Mutations in a helical minibinder against RsfS

A tryptophan presented by a beta strand marks this site on the ribosomal silencing factor RsfS from a Hydrogenedentes bacterium. Nearby helices add aromatic side chains and leucines, with acidic residues scattered among them. Every structure here, and every gain, loss or lack of change in binding, is estimated by computation rather than measured.

Target sequence: MLRIGTIAADYKAIDLRAYDVRDLTLIADSFVICSAASEPQFKAIANGIRDRMKKAGVRLLRSEGEPRGGWRVLDYGIVIVHIFREEARAFYDLDGLWGDAPAIDLGSSEKPER

Starting binder, 67 residues: SRKAEIRRLREEQEELLFELPEFGFEGELDQRLGALIREFNKVFKKDPERARELLEEIEEIIEELEQ

Co-folded model of the target and the binder:
């Protein structure tokens, strides 16, 4: 989960959040949700996560979604990654659907600047 | 149980929205769908029967969009 968050941040994902959904669903332990400002960024985030997780030996169980809908799902079993175009994220409102789940700290985004 | 029903409603809503073939923010149908999604998120935990009705309305809109 922290690895996926790091990869998404490296690809400049916007509004990157993670939720502990273990008490709300049996589908996964956590959701990682993030946005892209453009179609190229949307594809880059999705491909970047897939490529780097594959190199790390983590099996992708399924990948779903169409570019026209602005919503891509990468299912790694215990973690499910939701990647959105910004306007799609507001429309589908998964943050509202799952937002009562505890937030997961994705590491040291608050590290002191240089 | 009530807890299990709320879990099913949450999962069913996400699956239903994922079936949307395309979305846009033009037209009355798109605005209606957005309003239904927001209402579902406000009520599904406290009024599961109403949430079921909202799922049905959302499904009808998706079927119209697929035609």
């Amino acid at each position: 989960m922290l690895r996926i968050g790091t990869i998404a941040a490296d690809y400049k994902a916007i509004d990157l959040r993670a939720y502990d959904v273990r008490d709300l669903t049996l589908i996964a332990d956590s959701f990682v949700i993030c946005s892209a400002a453009s179609e190229p960024q949307f594809k880059a985030i999705a491909n970047g996560i897939r490529d780097r997780m594959k190199k790390a030996g983590v099996r992708l169980l399924r990948s779903e979604g169409e570019p026209r809908g602005g919503w891509r799902v990468l299912d790694y079993g215990i973690v499910i990654v939701h990647i959105f175009r910004e306007e799609a994220r507001a429309f589908y409102d998964l943050d509202g659907l799952w937002g009562d789940a505890p937030a997961i700290d994705l590491g040291s985004s608050e590290k002191p600047e240089r | 149980s009530r807890k299990a029903e709320i879990r099913r409603l949450r999962e069913e809503q996400e699956e239903l929205l994922f079936e949307l073939p395309e979305f846009g923010f033009e037209g009355e149908l798109d605005q209606r769908l957005g309003a239904l999604i927001r209402e579902f998120n406000k009520v599904f935990k406290k009024d599961p029967e109403r949430a079921r009705e909202l799922l049905e309305e959302i499904e009808e809109i998706i079927e119209e969009l697929e035609q």

The binder's first helix runs past target Thr25, Trp98, Trp71 and Tyr92, while its second meets Phe91, Asp93, Leu97 and Asp100. All mutations are in the binder, and each variant is built on and compared with the running best, initially the starting design.

The variant p.Phe18Lys/p.Phe25Ile is predicted to be neutral and is not kept. Lys18 stays against target Trp71 and exchanges packing on Glu64, Gly65 and Val73 for a salt bridge with Glu64. Ile25 lets go of target Glu87 and Phe91. The new charge pair may offset the lost packing.

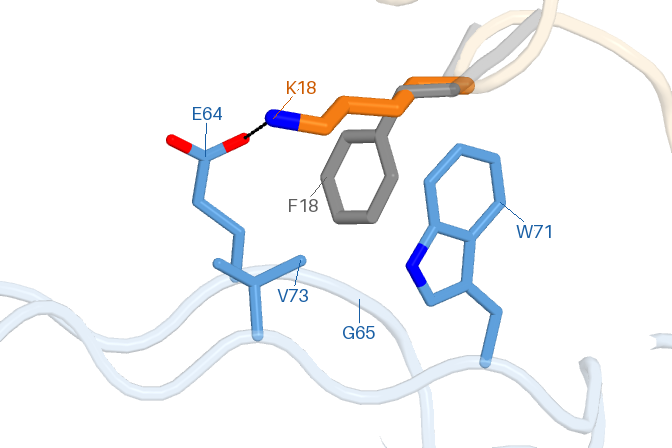
The mutation p.Phe18Lys, old side chain gray and new orange, with target Glu64, Gly65, Trp71 and Val73 in blue. The close-ups each come from a single predicted structure, whose polar contacts are dashed; the text follows the consensus of the predictions, so the two can differ.

With p.Leu17Val/p.Phe23Tyr/p.Phe44Glu, computed binding goes down sharply. Binder Leu17 and Phe23 originally rest on target Tyr92, and Phe44 on Leu97. The variant cannot be placed reliably, so its contacts are unknown, though putting a carboxylate beside a leucine is one plausible cost.

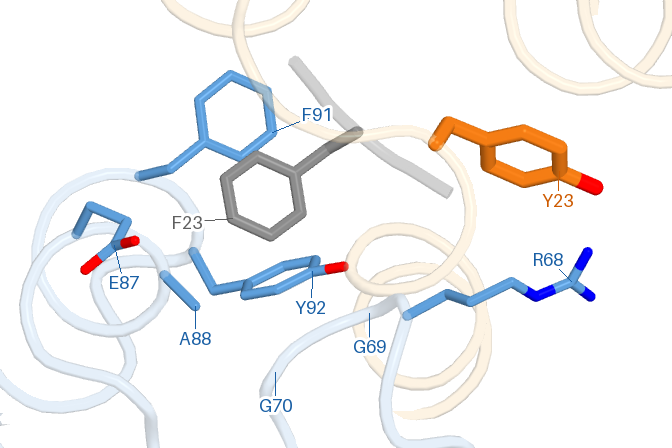
The mutation p.Phe23Tyr, overlaid on the earlier design's pose, near target Glu87, Ala88, Phe91 and Tyr92.

The combination p.Arg10Tyr/p.Glu11Arg/p.Glu22Lys is predicted to be strongly deleterious, and no dependable complex emerges. In the running best, Arg10 lies along target Leu24, Leu97 and Trp98, hydrogen-bonds to the Leu97 backbone and pairs with Asp100. Tyrosine cannot supply that charge, but the charge reversals near target Thr25 and Arg68 may also contribute.

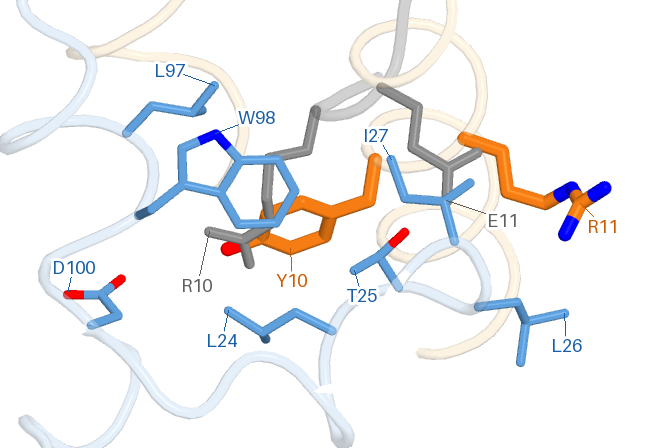
The mutations p.Arg10Tyr/p.Glu11Arg beside target Leu24, Thr25, Ile27, Leu97, Trp98 and Asp100.

For p.Arg10Lys/p.Phe25Val, computed binding goes down by a large margin. Lys10 preserves the backbone hydrogen bond and salt bridge but loses target Leu24. Val25 touches target Arg68 instead of Glu87 and Phe91, and binder Phe23 also leaves Phe91. Reduced packing at either site could be responsible.

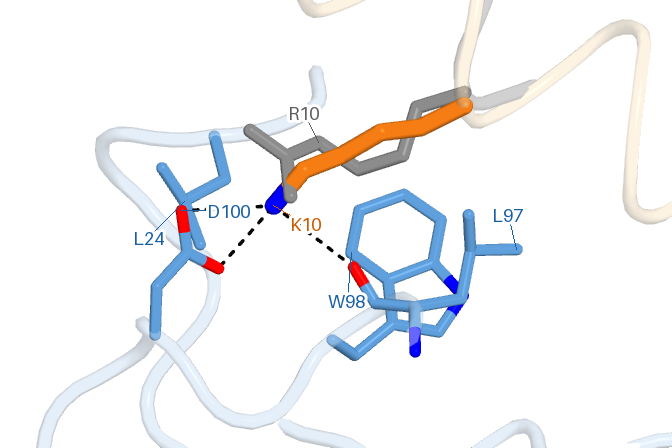
The mutation p.Arg10Lys among target Leu24, Leu97, Trp98 and Asp100.

With p.Glu14Phe/p.Phe18Lys/p.Asp30Pro, computed binding goes up, and this becomes the running best. Glu14 touches target Trp71 and hydrogen-bonds to Trp98, whereas Phe14 settles among Ile27, Phe31, His82, Leu94 and Trp98. Lys18 retains only target Trp71, and Pro30 merely grazes Phe91. Filling a largely nonpolar pocket with a ring is the likeliest source of the gain, although that mutation is not tested alone.

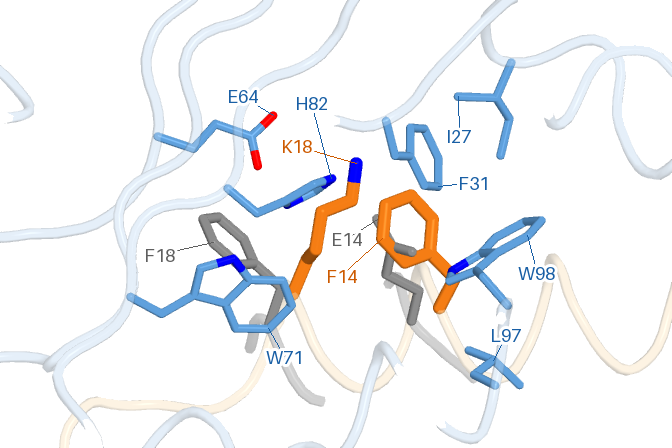
The mutations p.Glu14Phe/p.Phe18Lys with target Ile27, Phe31, Glu64, Trp71, His82 and Trp98.

The pair p.Arg10Met/p.Gln13Leu is predicted to be highly deleterious, leaving the binder's position uncertain. Both original residues touch target Leu97, which might seem to invite nonpolar replacements. Methionine, however, cannot reproduce arginine's bonds to the target backbone and Asp100, a probable reason for the loss.

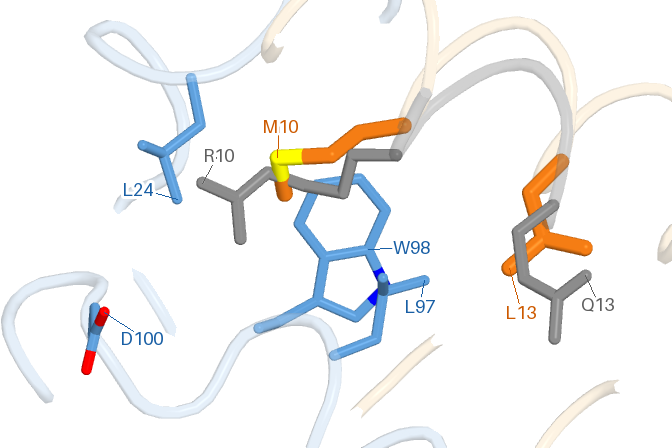
The mutations p.Arg10Met/p.Gln13Leu near target Leu24, Leu97, Trp98 and Asp100.

Under p.Leu17Lys/p.Leu20Gln, computed binding goes down steeply. Lys17 keeps leucine's contacts with target Trp71 and Tyr92 and adds a hydrogen bond to the Tyr92 backbone. Gln20 shifts from target Tyr92 to Trp71, bonding to its backbone, while binder Lys18 leaves Trp71 and nears the positive Arg62. The new bonds may not repay the cost of stripping water from polar groups.

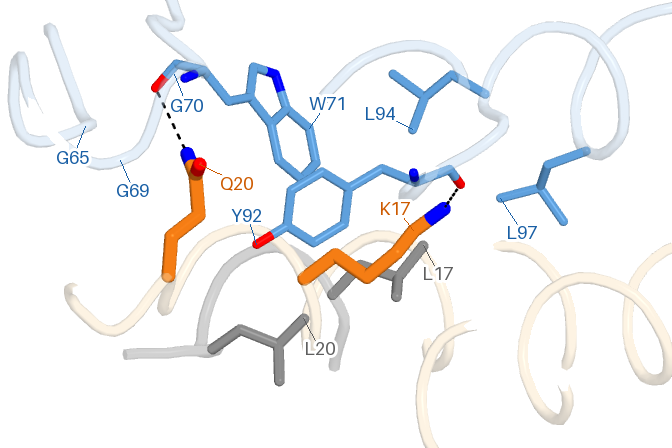
The mutations p.Leu17Lys/p.Leu20Gln beside target Trp71, Tyr92, Leu94 and Leu97.

The variant p.Glu11Gln/p.Phe40Ser is predicted to be strongly deleterious. Gln11 maintains the hydrogen bond to target Thr25 and the contact with Ile27. Ser40 loses target Leu97, and binder Ile37 comes away from Phe91, so weakened packing by the second helix seems the better explanation.

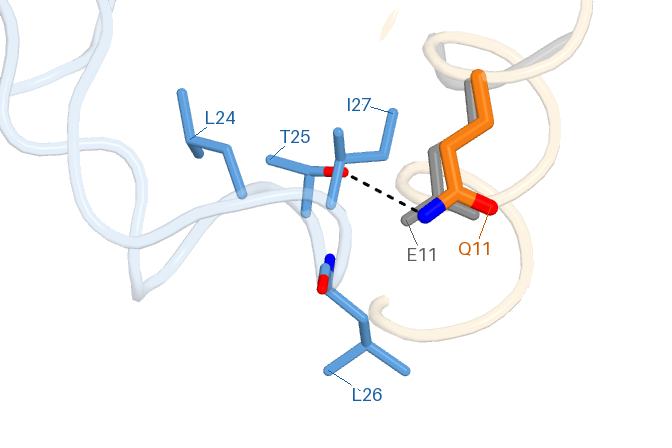
The mutation p.Glu11Gln next to target Leu24, Thr25, Leu26 and Ile27.

The variant p.Glu11Leu/p.Pro21Ala is predicted to be beneficial, and both mutations are carried forward. Leu11 gives up the hydrogen bond to target Thr25 and only brushes that residue and Ile27. Ala21 meets target Trp71 and Tyr92, where proline has no lasting contact, and binder Arg7 gains a hydrogen bond to the Asp23 backbone. Removing proline may also steady the first helix.

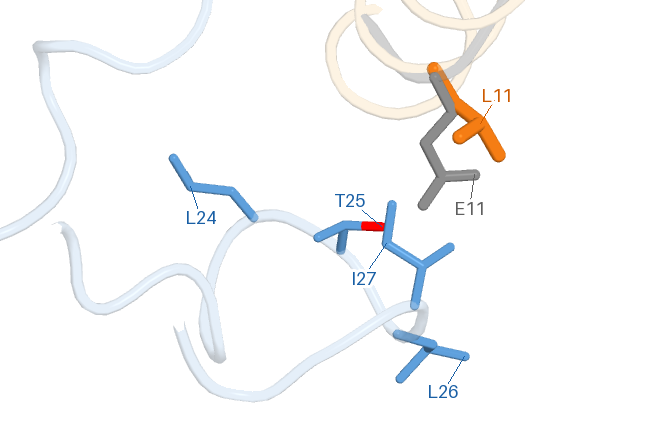
The mutation p.Glu11Leu next to target Leu24, Thr25, Leu26 and Ile27.

With p.Phe14Val/p.Phe40Ser/p.Phe44Ile, computed binding goes far down, and the modelled arrangement is unreliable. The binder loses the ring in the pocket by target Trp98 along with the second helix's rings on Leu97. Smaller side chains presumably leave these surfaces poorly covered.

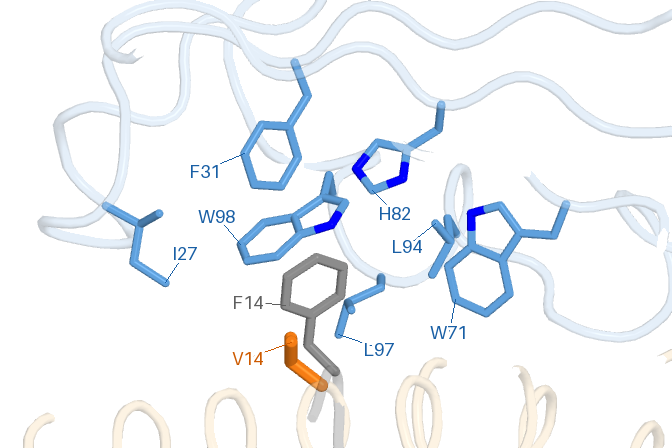
The mutation p.Phe14Val among target Ile27, Phe31, Trp71, His82, Leu94 and Trp98.

After p.Leu33Met/p.Asn41Leu, computed binding is about the same, and the running best stands. Met33 makes fuller contact with target Phe91. Leu41 remains against target Asp93, Gly96 and Leu97 but forfeits asparagine's hydrogen bonds to Asp93, while binder Phe40 slips off Leu97. Gains and losses appear to cancel.

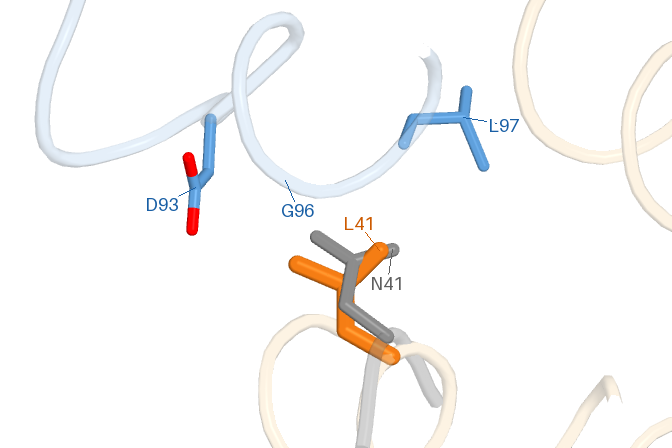
The mutation p.Asn41Leu beside target Asp93, Gly96 and Leu97.

The combination p.Arg7Tyr/p.Gln13Trp/p.Ala21Phe is predicted to be severely deleterious. Tyr7 trades a backbone hydrogen bond at target Asp23 for one at Leu26 and leans on Leu24 and Thr25. Trp13 stays on target Leu97, while Phe21 keeps Trp71 but leaves Tyr92 for Gly65 and Gly69. These contacts do not explain so large a loss.

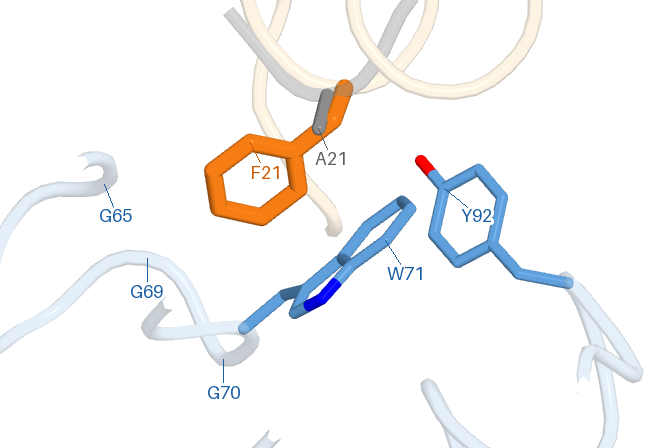
The mutation p.Ala21Phe near target Gly65, Gly69, Trp71 and Tyr92.

For p.Phe14Lys/p.Phe44Tyr, computed binding goes down drastically, with no trustworthy placement on the target. Tyr44 adds only a hydroxyl to the ring that covers target Leu97. Lys14 is the stronger suspect, since it would bring a charge into the pocket lined by target Ile27, Phe31 and Leu94.

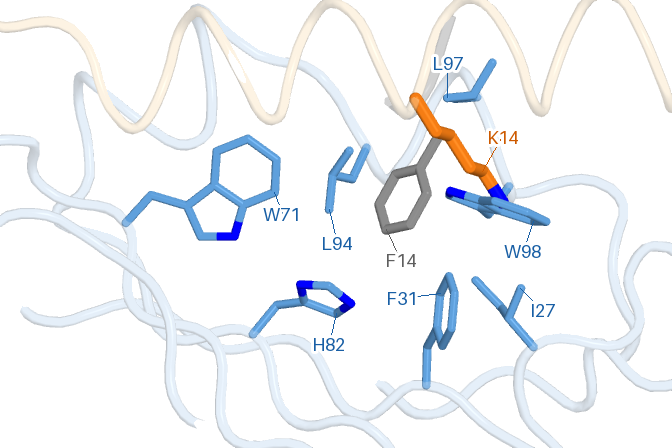
The mutation p.Phe14Lys, overlaid on the earlier design's pose, among target Ile27, Phe31, His82, Leu94 and Trp98.

Together, p.Arg10Asn/p.Gln13Trp/p.Phe14Ile are predicted to be strongly deleterious. The complex is too uncertain to read new contacts from. Asparagine is shorter than arginine and has no charge to offer target Asp100, and isoleucine probably fills the pocket less well than phenylalanine. The effect of binder Trp13 cannot be separated out.

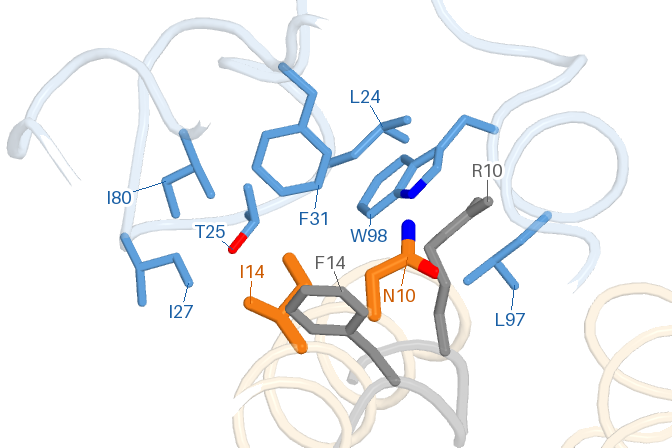
The mutations p.Arg10Asn/p.Phe14Ile with target Leu24, Ile27, Phe31, Leu97 and Trp98.

The pair p.Lys18Gln/p.Ala21Lys is predicted to be neutral and is not adopted. Gln18 still touches target Trp71 but sheds both the salt bridge with Glu64 and the like-charge approach to Arg62. Lys21 takes over that bridge and lies along target Gly65, Trp71 and Val73, leaving Tyr92. Apparently either position can supply the charge.

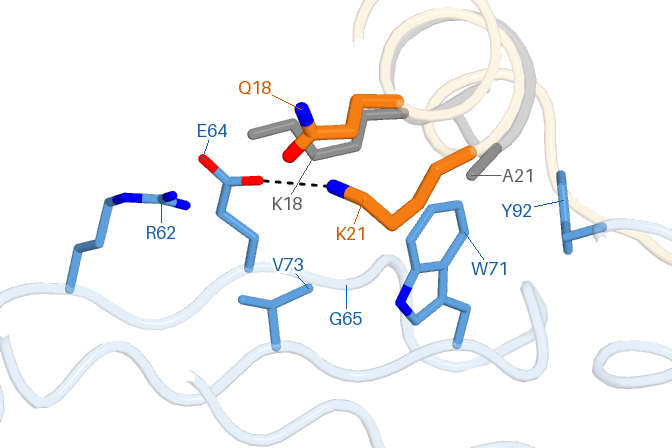
The mutations p.Lys18Gln/p.Ala21Lys near target Arg62, Glu64, Trp71, Val73 and Tyr92.

With p.Phe14Ser/p.Phe40Met, computed binding goes down heavily. Ser14 only skims target Leu97 and Trp98, abandoning the rest of the pocket, and Met40 fails to hold Leu97. Binder Glu22 also approaches the like-charged target Glu64. Lost aromatic packing is probably the main cost.

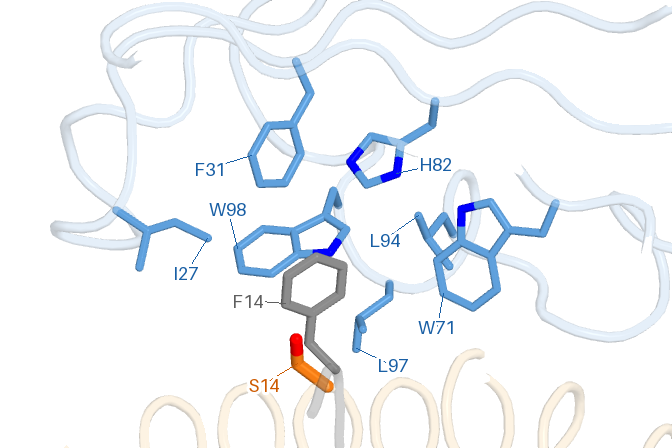
The mutation p.Phe14Ser among target Ile27, Phe31, His82, Leu94, Leu97 and Trp98.

The variant p.Leu17Phe/p.Pro30Ser/p.Phe44Leu is predicted to be highly deleterious. Phe17 adds target Leu94 and Leu97 to its contacts, but binder Lys18 loses Trp71 and Ala21 loses Tyr92. Leu44 scarcely reaches target Leu97, and Ser30, like proline, just grazes Phe91. The larger residue at 17 may displace its neighbours while the smaller one at 44 leaves a gap.

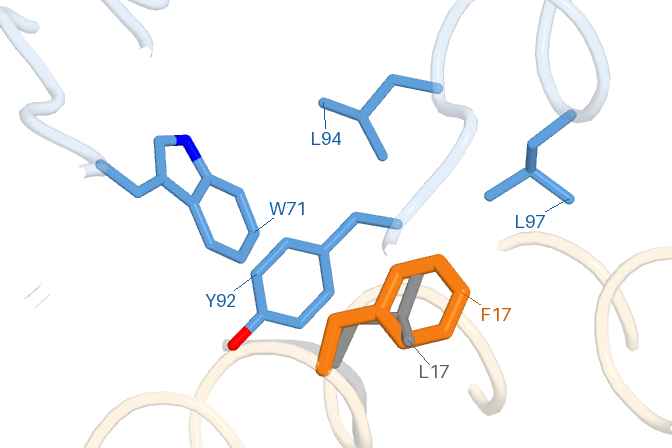
The mutation p.Leu17Phe beside target Trp71, Tyr92, Leu94 and Leu97.

For p.Leu33Ala/p.Glu66Lys, computed binding goes up, and both mutations are kept. Ala33 drops leucine's faint contact with target Phe91, and position 66, in the third helix, has no stable target contact before or after. The contacts offer no clear reason for the gain.

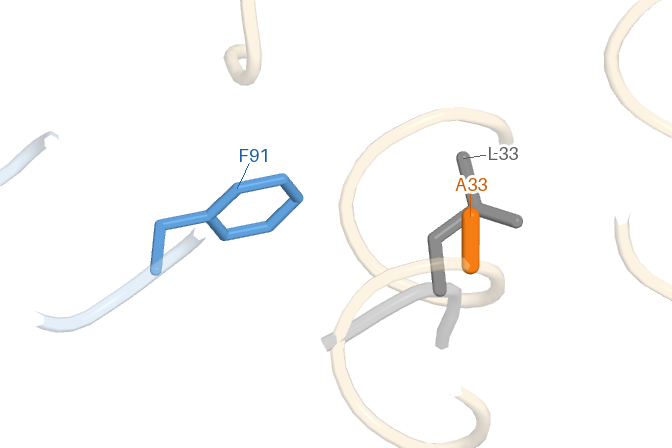
The mutation p.Leu33Ala near target Phe91.

That variant is the best overall, with computed binding far above the start and a confidently predicted interface. It carries p.Glu11Leu/p.Glu14Phe/p.Phe18Lys/p.Pro21Ala/p.Asp30Pro/p.Leu33Ala/p.Glu66Lys.

Final binder: SRKAEIRRLRLEQFELLKELAEFGFEGELPQRAGALIREFNKVFKKDPERARELLEEIEEIIEELKQ

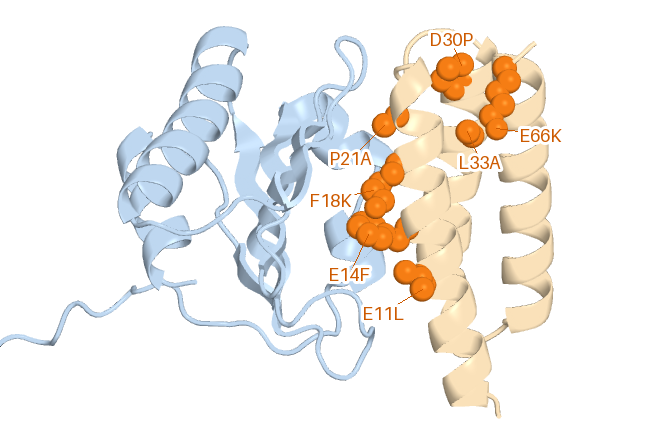
The final complex, with the target pale blue, the binder pale orange and side chains that differ from the start as orange spheres.

Because the mutations come in groups, preferences at single positions are inferences. On the first helix, the predictions favor phenylalanine at 14, in the pocket formed by target Ile27, Phe31, Trp71, His82, Leu94 and Trp98, and arginine at 10, which combines packing with bonds to the Leu97 backbone and Asp100. Every variant replacing either residue has much lower computed binding. Target Trp71 appears well served by leucine at 17 and alanine at 21, and Glu64 by a lysine at either 18 or 21. Binder Arg7 and Leu11 reach the target loop at Asp23 and Ile27.

Beyond that helix, the predictions favor phenylalanines at 40 and 44 over target Leu97. In the final model, binder Phe25 and Ile37 cover target Phe91, Lys45 pairs with Asp100, and Asn41 bonds to Asp93, though leucine seems tolerated at 41. The changes to avoid are small, aliphatic or charged residues at 14, substitutes for arginine at 10, polar residues at 17 and 20 together, and loss of the rings at 40 and 44. Variants adding aromatic bulk at 7, 13, 17 or 21 also fare poorly, so the predictions favor a ring where the target has a pocket to receive it over more bulk across the interface.